The binder covered a largely helical surface of a DUF305 domain-containing protein from Mesorhizobium, where methionines, leucines and tyrosines formed an oily patch bordered by polar and acidic side chains. The binder itself was a helical miniprotein of 83 residues. All structures and binding outcomes described here were computed, and none was measured.

Target sequence: MIAAALGLAMVLSAPTFAQTNTGAMDHGSMPMGEMTGASKAYMDAMQKMDDEMGAMKMTGKPGVDFAKMMIPHHQSAIDMAKAYLESDEKDPELVKLSNEIVAAQETEIAFLKAWLEKNDQ

Starting binder: GREREIRKRFIEYFKRMLRRRPGGPYVDELAELLRELEQVEDPDEFAQLMLLFHLALAGPNLSDRRFRALVRIFRRIRRRGRQ

Folding the sequences together gives this model.
């Protein structure tokens, strides 16, 4: 998403794009809204991350900009891991990874926010 | 369509994340898997494989056991999607 750096699609703030599609598009393609279940939750988490990254004001300072982007990245990983843990078919190792991600990521987000308080001038 | 555009944005995002990890564990292997993800046509398959990739990049420590599990699951999903 960075896609924010890449152009209009991220700015979609989704609602505008969805409104445009309601009247014009019918059936020659698969809109994202037709995906269901865990797969939809994974894509929604990525879209939310994409939206949040696109709304951020970048400073041009590489470390600060990296830290700002990593916060929504971590939140997206938490959201996807939780969706995976709620899904029907789970691999024991991926369950273990998902639980570890959820447990650790709030601490990592807190670190990034504190680092930003010191370094985002 | 639109889904392909969204997929391209996510692929570019992952490429950027990998470029910021030179010398990190499994960077070359993750790059190979990312090239496979680029080739996936089915949106449900893409979402499931994207989950694996995103989780692999979420933490600083990708142990050998965890990486092998991710690869195994990646291949299983790819085989299922090719049915």
């Amino acid at each position: 998403m960075i896609a924010a750096a890449l152009g209009l699609a991220m700015v979609l703030s989704a609602p505008t794009f969805a409104q445009t599609n309601t009247g014009a598009m019918d059936h020659g393609s698969m809109p994202m809204g037709e995906m269901t279940g865990a797969s939809k939750a994974y894509m929604d988490a990525m879209q939310k991350m994409d939206d949040e990254m696109g709304a951020m004001k970048m400073t041009g300072k590489p470390g600060v900009d990296f830290a700002k982007m990593m916060i929504p990245h971590h939140q997206s990983a938490i959201d996807m891991a939780k969706a995976y843990l709620e899904s029907d078919e789970k691999d024991p190792e991926l369950v273990k990874l998902s639980n570890e991600i959820v447990a650790a990521q709030e601490t990592e987000i807190a670190f990034l926010k504190a680092w930003l308080e010191k370094n985002d001038q | 369509g639109r889904e392909r555009e969204i997929r391209k944005r996510f692929i570019e995002y992952f490429k950027r994340m990998l470029r910021r990890r030179p010398g990190g564990p499994y960077v070359d292997e993750l790059a190979e898997l990312l090239r496979e993800l680029e080739q996936v046509e089915d949106p449900d398959e893409f979402a499931q494989l994207m989950l694996l990739f995103h989780l692999a990049l979420a933490g600083p420590n990708l142990s050998d056991r965890r990486f092998r599990a991710l690869v195994r699951i990646f291949r299983r999903i790819r085989r299922r999607g090719r049915q």

In the starting model, the binder's first helix lay against target M43, M46 and D50, its third crossed target Y42 and M80, and its fourth met the stretch from target D91 to E100. Each mutant was made from the best design so far, the working design, and compared with it.

## Mutant 1: F10Y and H54L

With F10Y and H54L, predicted binding dropped sharply. Binder F10 had rested on target M43 and M46, while H54 had nestled among target M46, A77 and M80 and hydrogen-bonded to S76. Leucine could not make that bond, but the mutant had no reliable pose, so neither change could be singled out. Both were discarded.

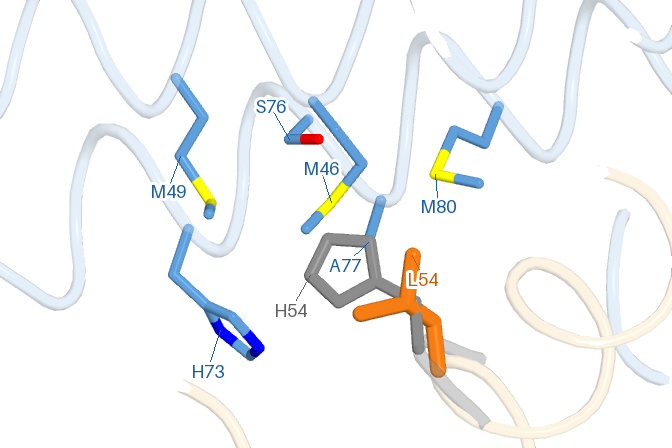
H54L is laid onto the earlier pose, with the old side chain gray, the new one orange and target residues, including M46, S76 and M80, blue. The close-ups each come from a single predicted structure, whose polar contacts are dashed; the text counts only contacts that most of the models share.

## Mutant 2: Y13I and F46L

The model suggested that Y13I with F46L left affinity far lower. Binder Y13 had touched target M49 and M53 and hydrogen-bonded to H73, and binder F46 had leaned on target M43. Aromatic rings pair well with methionine, so removing two may have been costly, though no dependable pose emerged to show it.

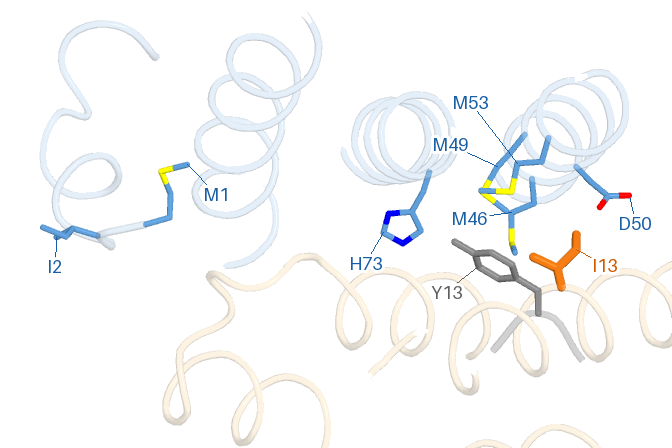
Y13I is shown with target residues including M49, M53 and H73.

## Mutant 3: R16I and A47Y

The mutant carrying R16I and A47Y was predicted to be a much weaker binder. Binder R16 had made no lasting contact, whereas A47 had sat against target S39 and M43. A tyrosine may not have fitted there, but the pose was uncertain and the two effects could not be separated.

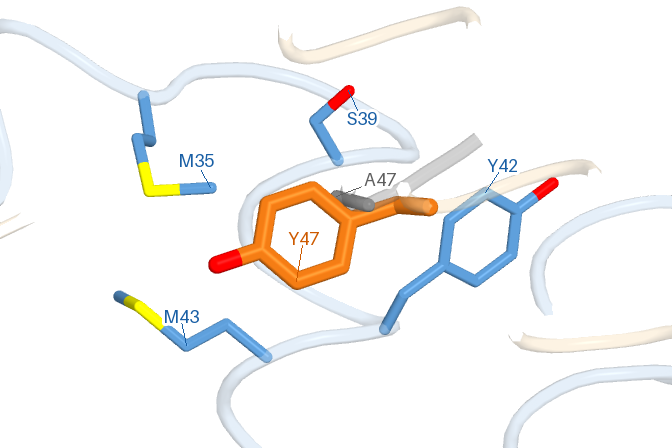
A47Y is shown beside target M35, S39, Y42 and M43.

## Mutant 4: A58D and I73L

When A58D and I73L were tried, modelled binding fell steeply. The backbone of binder A58 had hydrogen-bonded to target Q105, and binder I73 had lain against target D91 and L94. Either a partly buried charge or a reshaped hydrophobic contact could have been responsible; the mutant could not be placed reliably.

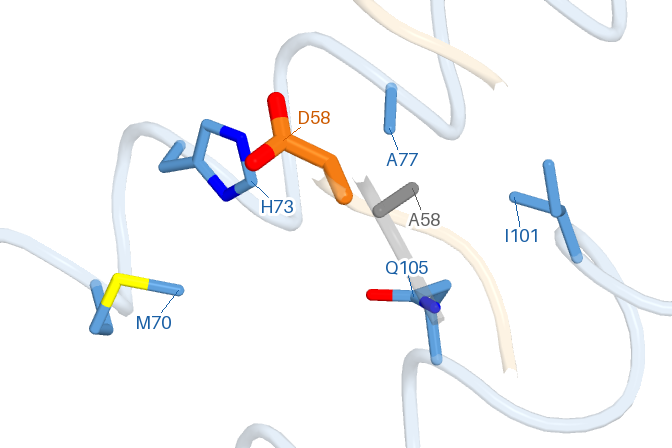
A58D is laid onto the earlier pose near target H73, I101 and Q105.

## Mutant 5: M17D

The model indicated that M17D lowered affinity. Binder M17 had only grazed target H73, and aspartate found no steady partner. The pose shifted and the fourth helix's salt bridges rearranged: binder R65 traded target E93 for E100, binder R66 lost E100, and binder R72 gained E93. The cost may therefore have been indirect.

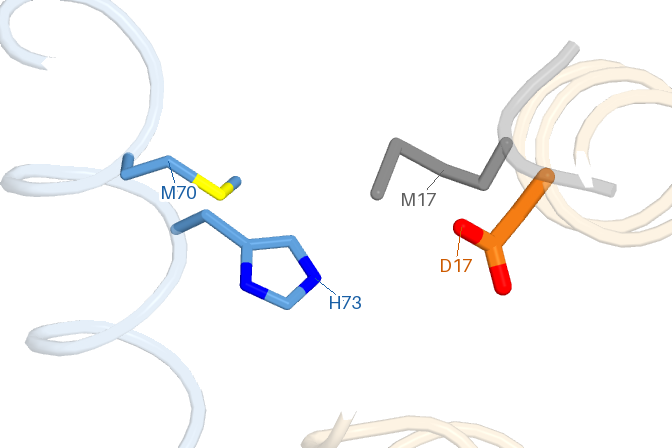
M17D is shown with target M70 and H73.

## Mutant 6: H54F

The H54F mutant was a weaker predicted binder than the working design. Phenylalanine kept histidine's neighbours and also reached target M49 and H73, but gave up the hydrogen bond to S76. As the binder shifted, its Y13, F14 and F46 lost target M49, M46 and M43, respectively. In this setting, the wider local contact apparently did not repay those losses.

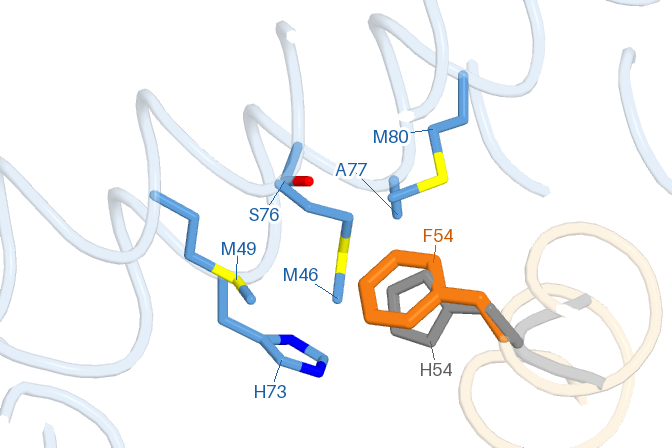
H54F is shown among target M49, H73, S76 and M80, with the old binder laid onto the new pose.

## Mutant 7: I6K

With I6K, predicted binding rose. Binder I6, in the first helix, had rested on target M32; lysine only brushed target M32, M43 and Q47. The pose shifted, and binder D44 gained a hydrogen bond to the backbone of target T36. A flexible, charged side chain may have suited this edge and let the binder settle differently. I6K was carried forward.

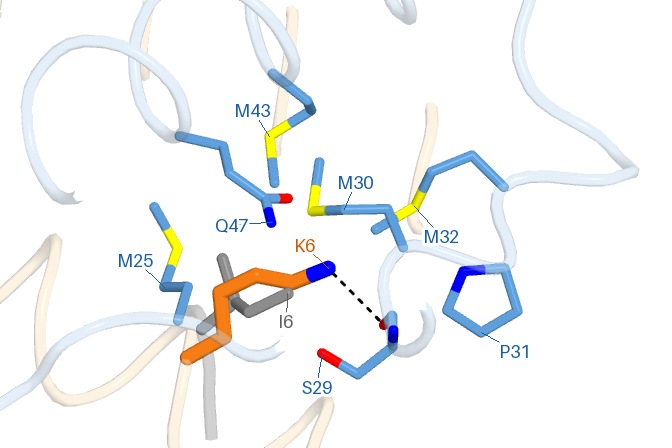
I6K is shown near target M32, M43 and Q47, with the old binder laid onto the new pose.

## Mutant 8: R2Q and R9F

The model suggested that R2Q with R9F left affinity much lower. Binder position 2 had no steady contact before or after. At position 9, a salt bridge to target D50 gave way to a nonpolar ring against the carboxylate, a poor chemical match and the likelier cause. Binder R65 also lost its bridge to target E93, although binder L52 gained target L94.

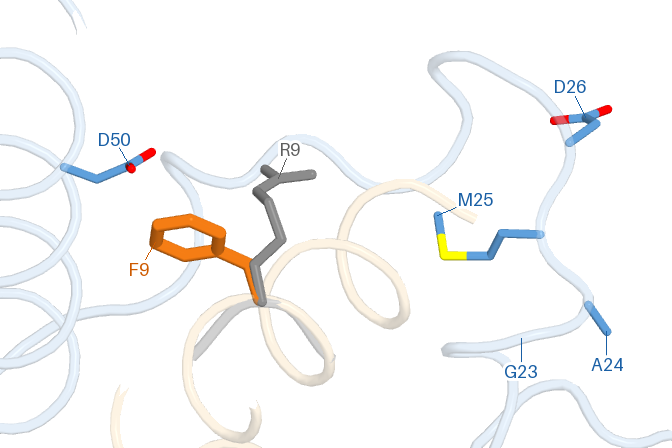
R9F is shown with target residues including M25, D26 and D50.

## Mutant 9: L70A

The L70A mutant was computed to bind far more weakly. Binder L70 had merely skimmed target L94, and alanine skimmed L97 instead, which hardly explained the loss. Leucine may have braced the fourth helix: in the shifted pose, binder R65 left target E93, and binder R72 switched from target D91 to E93.

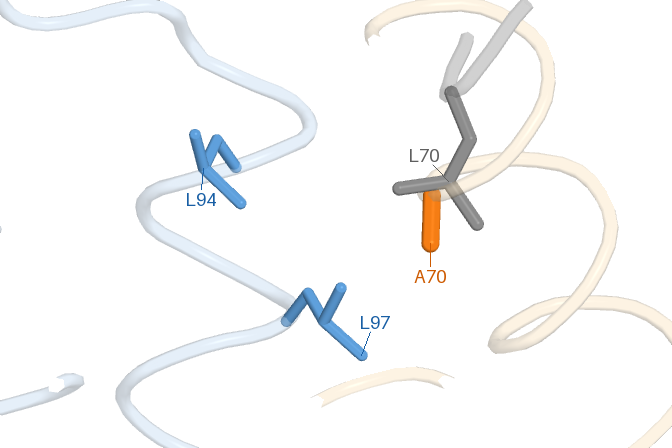
L70A is shown beside target L94 and L97.

## Mutant 10: L51I

When L51I was tried, predicted binding fell sharply. Binder L51, in the third helix, had touched target Y42, M80 and Y84. Isoleucine no longer reached Y84, and binder H54 lost target M46 as the pose moved. Since the two side chains are isomers, shape probably mattered, with branching close to the backbone fitting this site poorly.

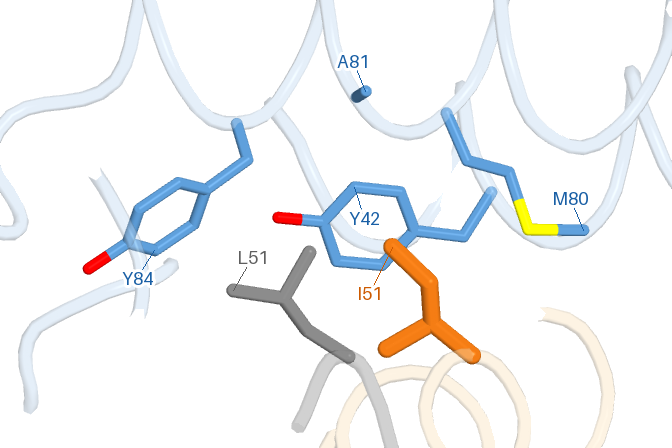
L51I is shown among target Y42, M80, A81 and Y84.

## Mutant 11: A58F

According to the model, A58F left affinity far lower. The ring found target M70, H73 and H74, but the backbone hydrogen bond to target Q105 disappeared. Despite some gains elsewhere, binder D44 lost a hydrogen bond to target T36, and binder H54 and L55 lost packing against target S76 and A81. The added bulk seemed to displace the third helix.

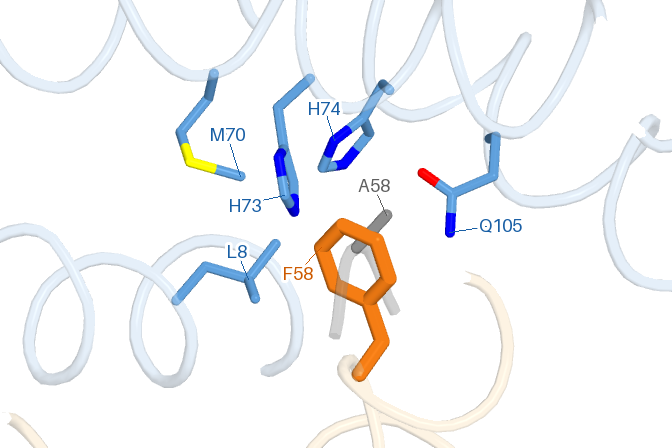
A58F is shown near target M70, H73, H74 and Q105, with the old binder laid onto the new pose.

## Mutant 12: R9Q

The R9Q mutant was predicted to be a weaker binder. Neutral glutamine lost the salt bridge to target D50 and made no lasting contact, while the bridge from binder R65 to target E93 also broke. This single change supported the inference that a positive charge opposite D50 was useful.

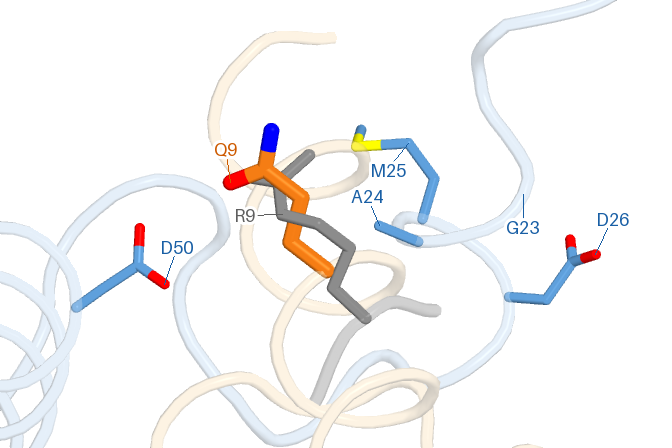
R9Q is shown with target residues including D26 and D50.

## Mutant 13: F46M

With F46M, modelled binding dropped steeply. Binder F46 had touched only target M43, yet its replacement left no trustworthy pose. That contact alone scarcely accounted for the result; the rigid ring may also have supported the binder's own fold in a way that flexible methionine could not.

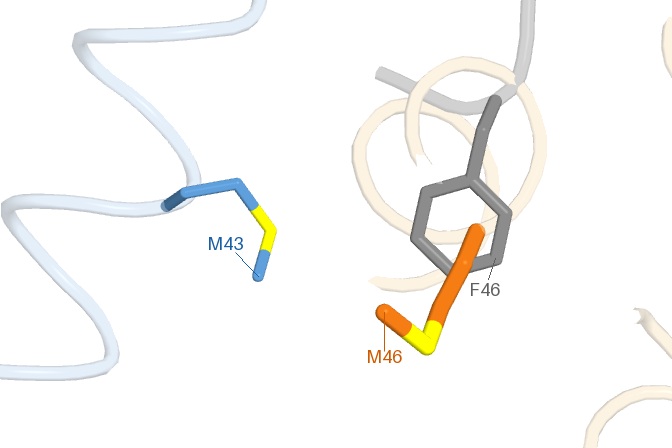
The binder's F46M change is shown beside target M43.

## Mutant 14: I73Y

The model suggested that I73Y left affinity much lower. Tyrosine kept isoleucine's contacts with target D91 and L94 and added Y84, so the contacts did not explain the decline. The pose did shift, perhaps to accommodate the larger ring.

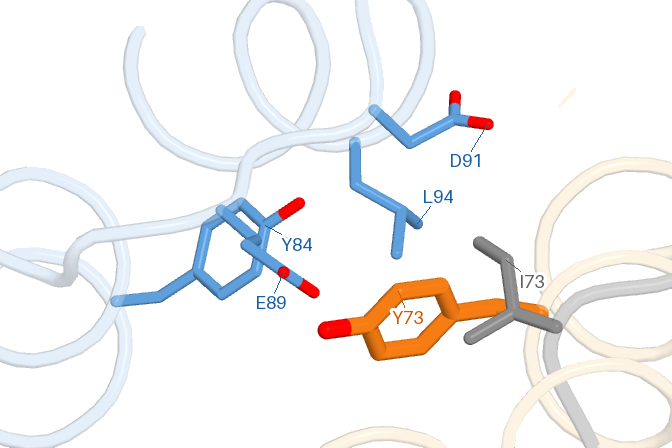
I73Y is shown among target Y84, E89, D91 and L94.

## Mutant 15: R72Y and R80L

The mutant with R72Y and R80L was a far weaker predicted binder. In the working design, these fourth-helix arginines had formed salt bridges with target loop residues D91 and E89, respectively. Neither replacement carried a charge, and no reliable pose remained. Lost charge pairing was a plausible cause, though each change's share was unknown.

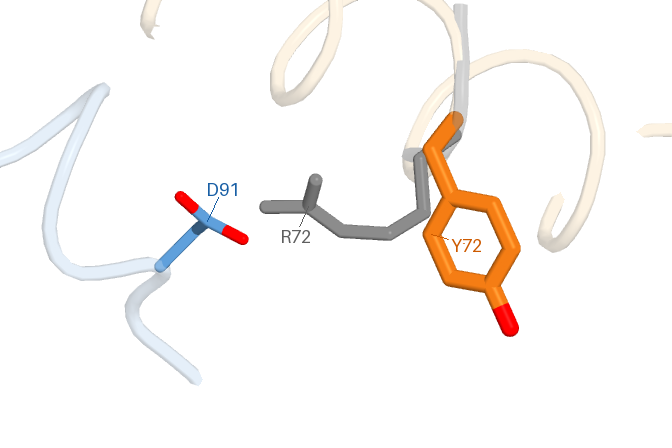
R72Y is laid onto the earlier pose beside target D91.

## Mutant 16: L51M and H54F

When L51M and H54F were tried together, predicted binding rose. Methionine kept leucine's contacts with target Y42, M80 and Y84 and extended to L94. Phenylalanine again exchanged the hydrogen bond to target S76 for contact with M49 and H73. In the shifted pose, binder L52 and L55 gained target L94 and A77, while binder R65 lost its bridge to target E93.

H54F alone had been unfavorable, so pliable, unbranched methionine may have helped the ring settle. However, L51M was never tried alone, and K6 was now present too, so neither change could take the credit. Both joined I6K in the working design.

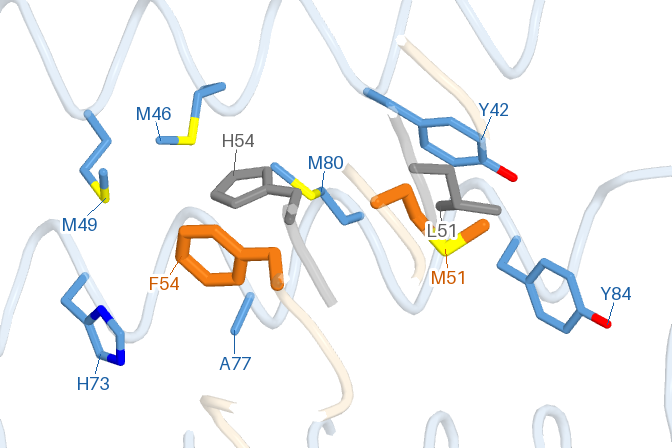
L51M and H54F are shown with target residues including Y42, M46, M49, M80 and Y84.

## Mutant 17: F10Y and M17D

The model suggested that F10Y with M17D left affinity about where it was. Binder F10 had by now touched target M43, M46, Q47 and D50; tyrosine kept both methionines and hydrogen-bonded to Q47. Binder position 17 lost its faint touch on target H73, binder Y13 lost its hydrogen bond there, and binder R65 regained its bridge to target E93. Gains and losses may have cancelled, and neither change was kept.

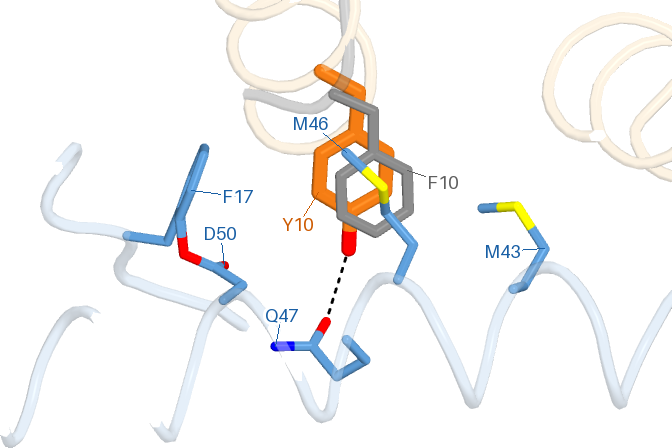
F10Y is shown with target residues including M43, M46, Q47 and D50.

## Mutant 18: D44E and M50F

The mutant with D44E and M50F was predicted to bind much more weakly. Binder D44 had touched target M35 and hydrogen-bonded to T36 and S39; the longer glutamate kept only the S39 bond. Binder M50 had lain among target Y42, M43, M46 and M80, and phenylalanine lost the first two. Contacts along the first helix also thinned. Both replacements kept the general chemistry, which suggested a problem of shape in one or both.

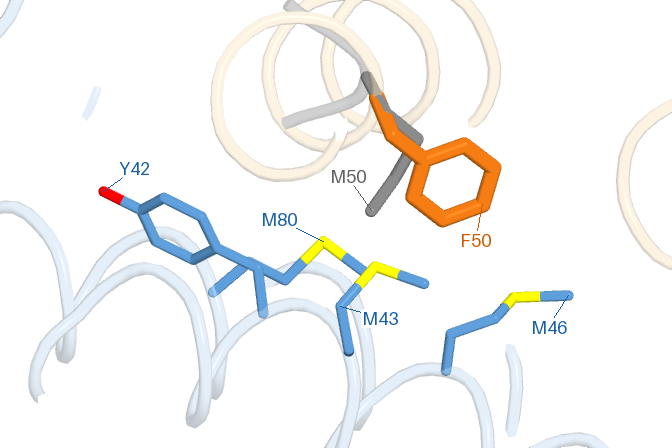
M50F is shown among target Y42, M43, M46 and M80.

## Mutant 19: M50D and F54S

With M50D and F54S, computed binding fell sharply. Aspartate at binder position 50 retained only target M46, and serine kept none of the ring's contacts. Binder M51 and L55 also lost target L94 and A77. Placing a charge in the oily patch while removing a large ring probably undid much of the hydrophobic packing, and the pair was discarded.

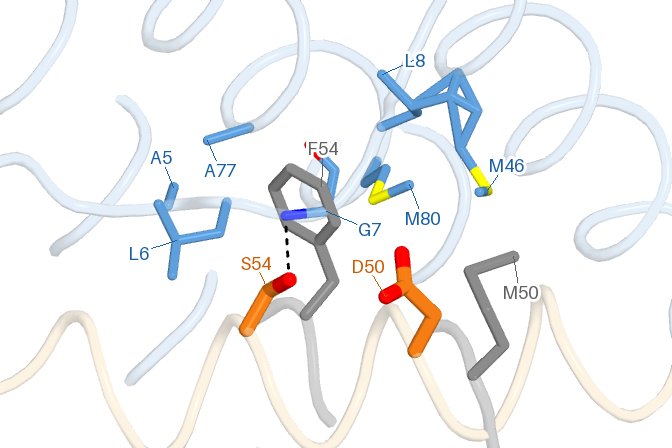
M50D and F54S are shown with target residues including M46, A77 and M80.

## The resulting design

The best design carried I6K, L51M and H54F. It was predicted to bind far better than the starting binder, and its interface was modelled with confidence.

Final binder: GREREKRKRFIEYFKRMLRRRPGGPYVDELAELLRELEQVEDPDEFAQLMMLFFLALAGPNLSDRRFRALVRIFRRIRRRGRQ

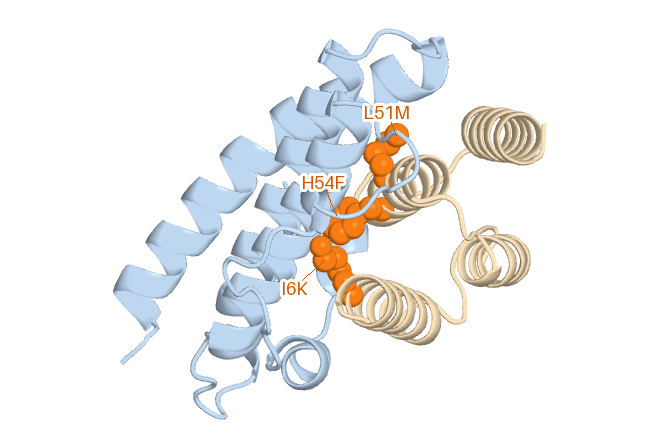
The final complex is shown with the target pale blue, the binder pale orange and the side chains that differ from the start as orange spheres.

## What the target wanted

The predictions favored a hydrophobic center on the binder's third helix, fitted to target Y42, M43, M46, M80 and Y84. Methionine served at position 50, and methionine at 51 together with phenylalanine at 54. Around them, binder aromatics at 10, 13 and 46 lay against the target's methionines.

At the rim, the models favored lysine over isoleucine at binder position 6, a short aspartate at 44 for target T36 and S39, and arginine at 9 opposite target D50. Binder arginines 66, 72 and 80 paired with target E100, D91 and E89. Of these salt bridges, only the one from R9 was probed by a single change at its own position.

The predictions argued against bulky rings at binder positions 58 and 73, isoleucine at 51, methionine at 46 and trimming L70 to alanine. Paired changes also cautioned against enlarging A47, making the center polar or removing the arginines that faced the acidic loop. Added contacts often accompanied weaker predicted binding, so a new side chain was best judged by how the whole interface settled around it.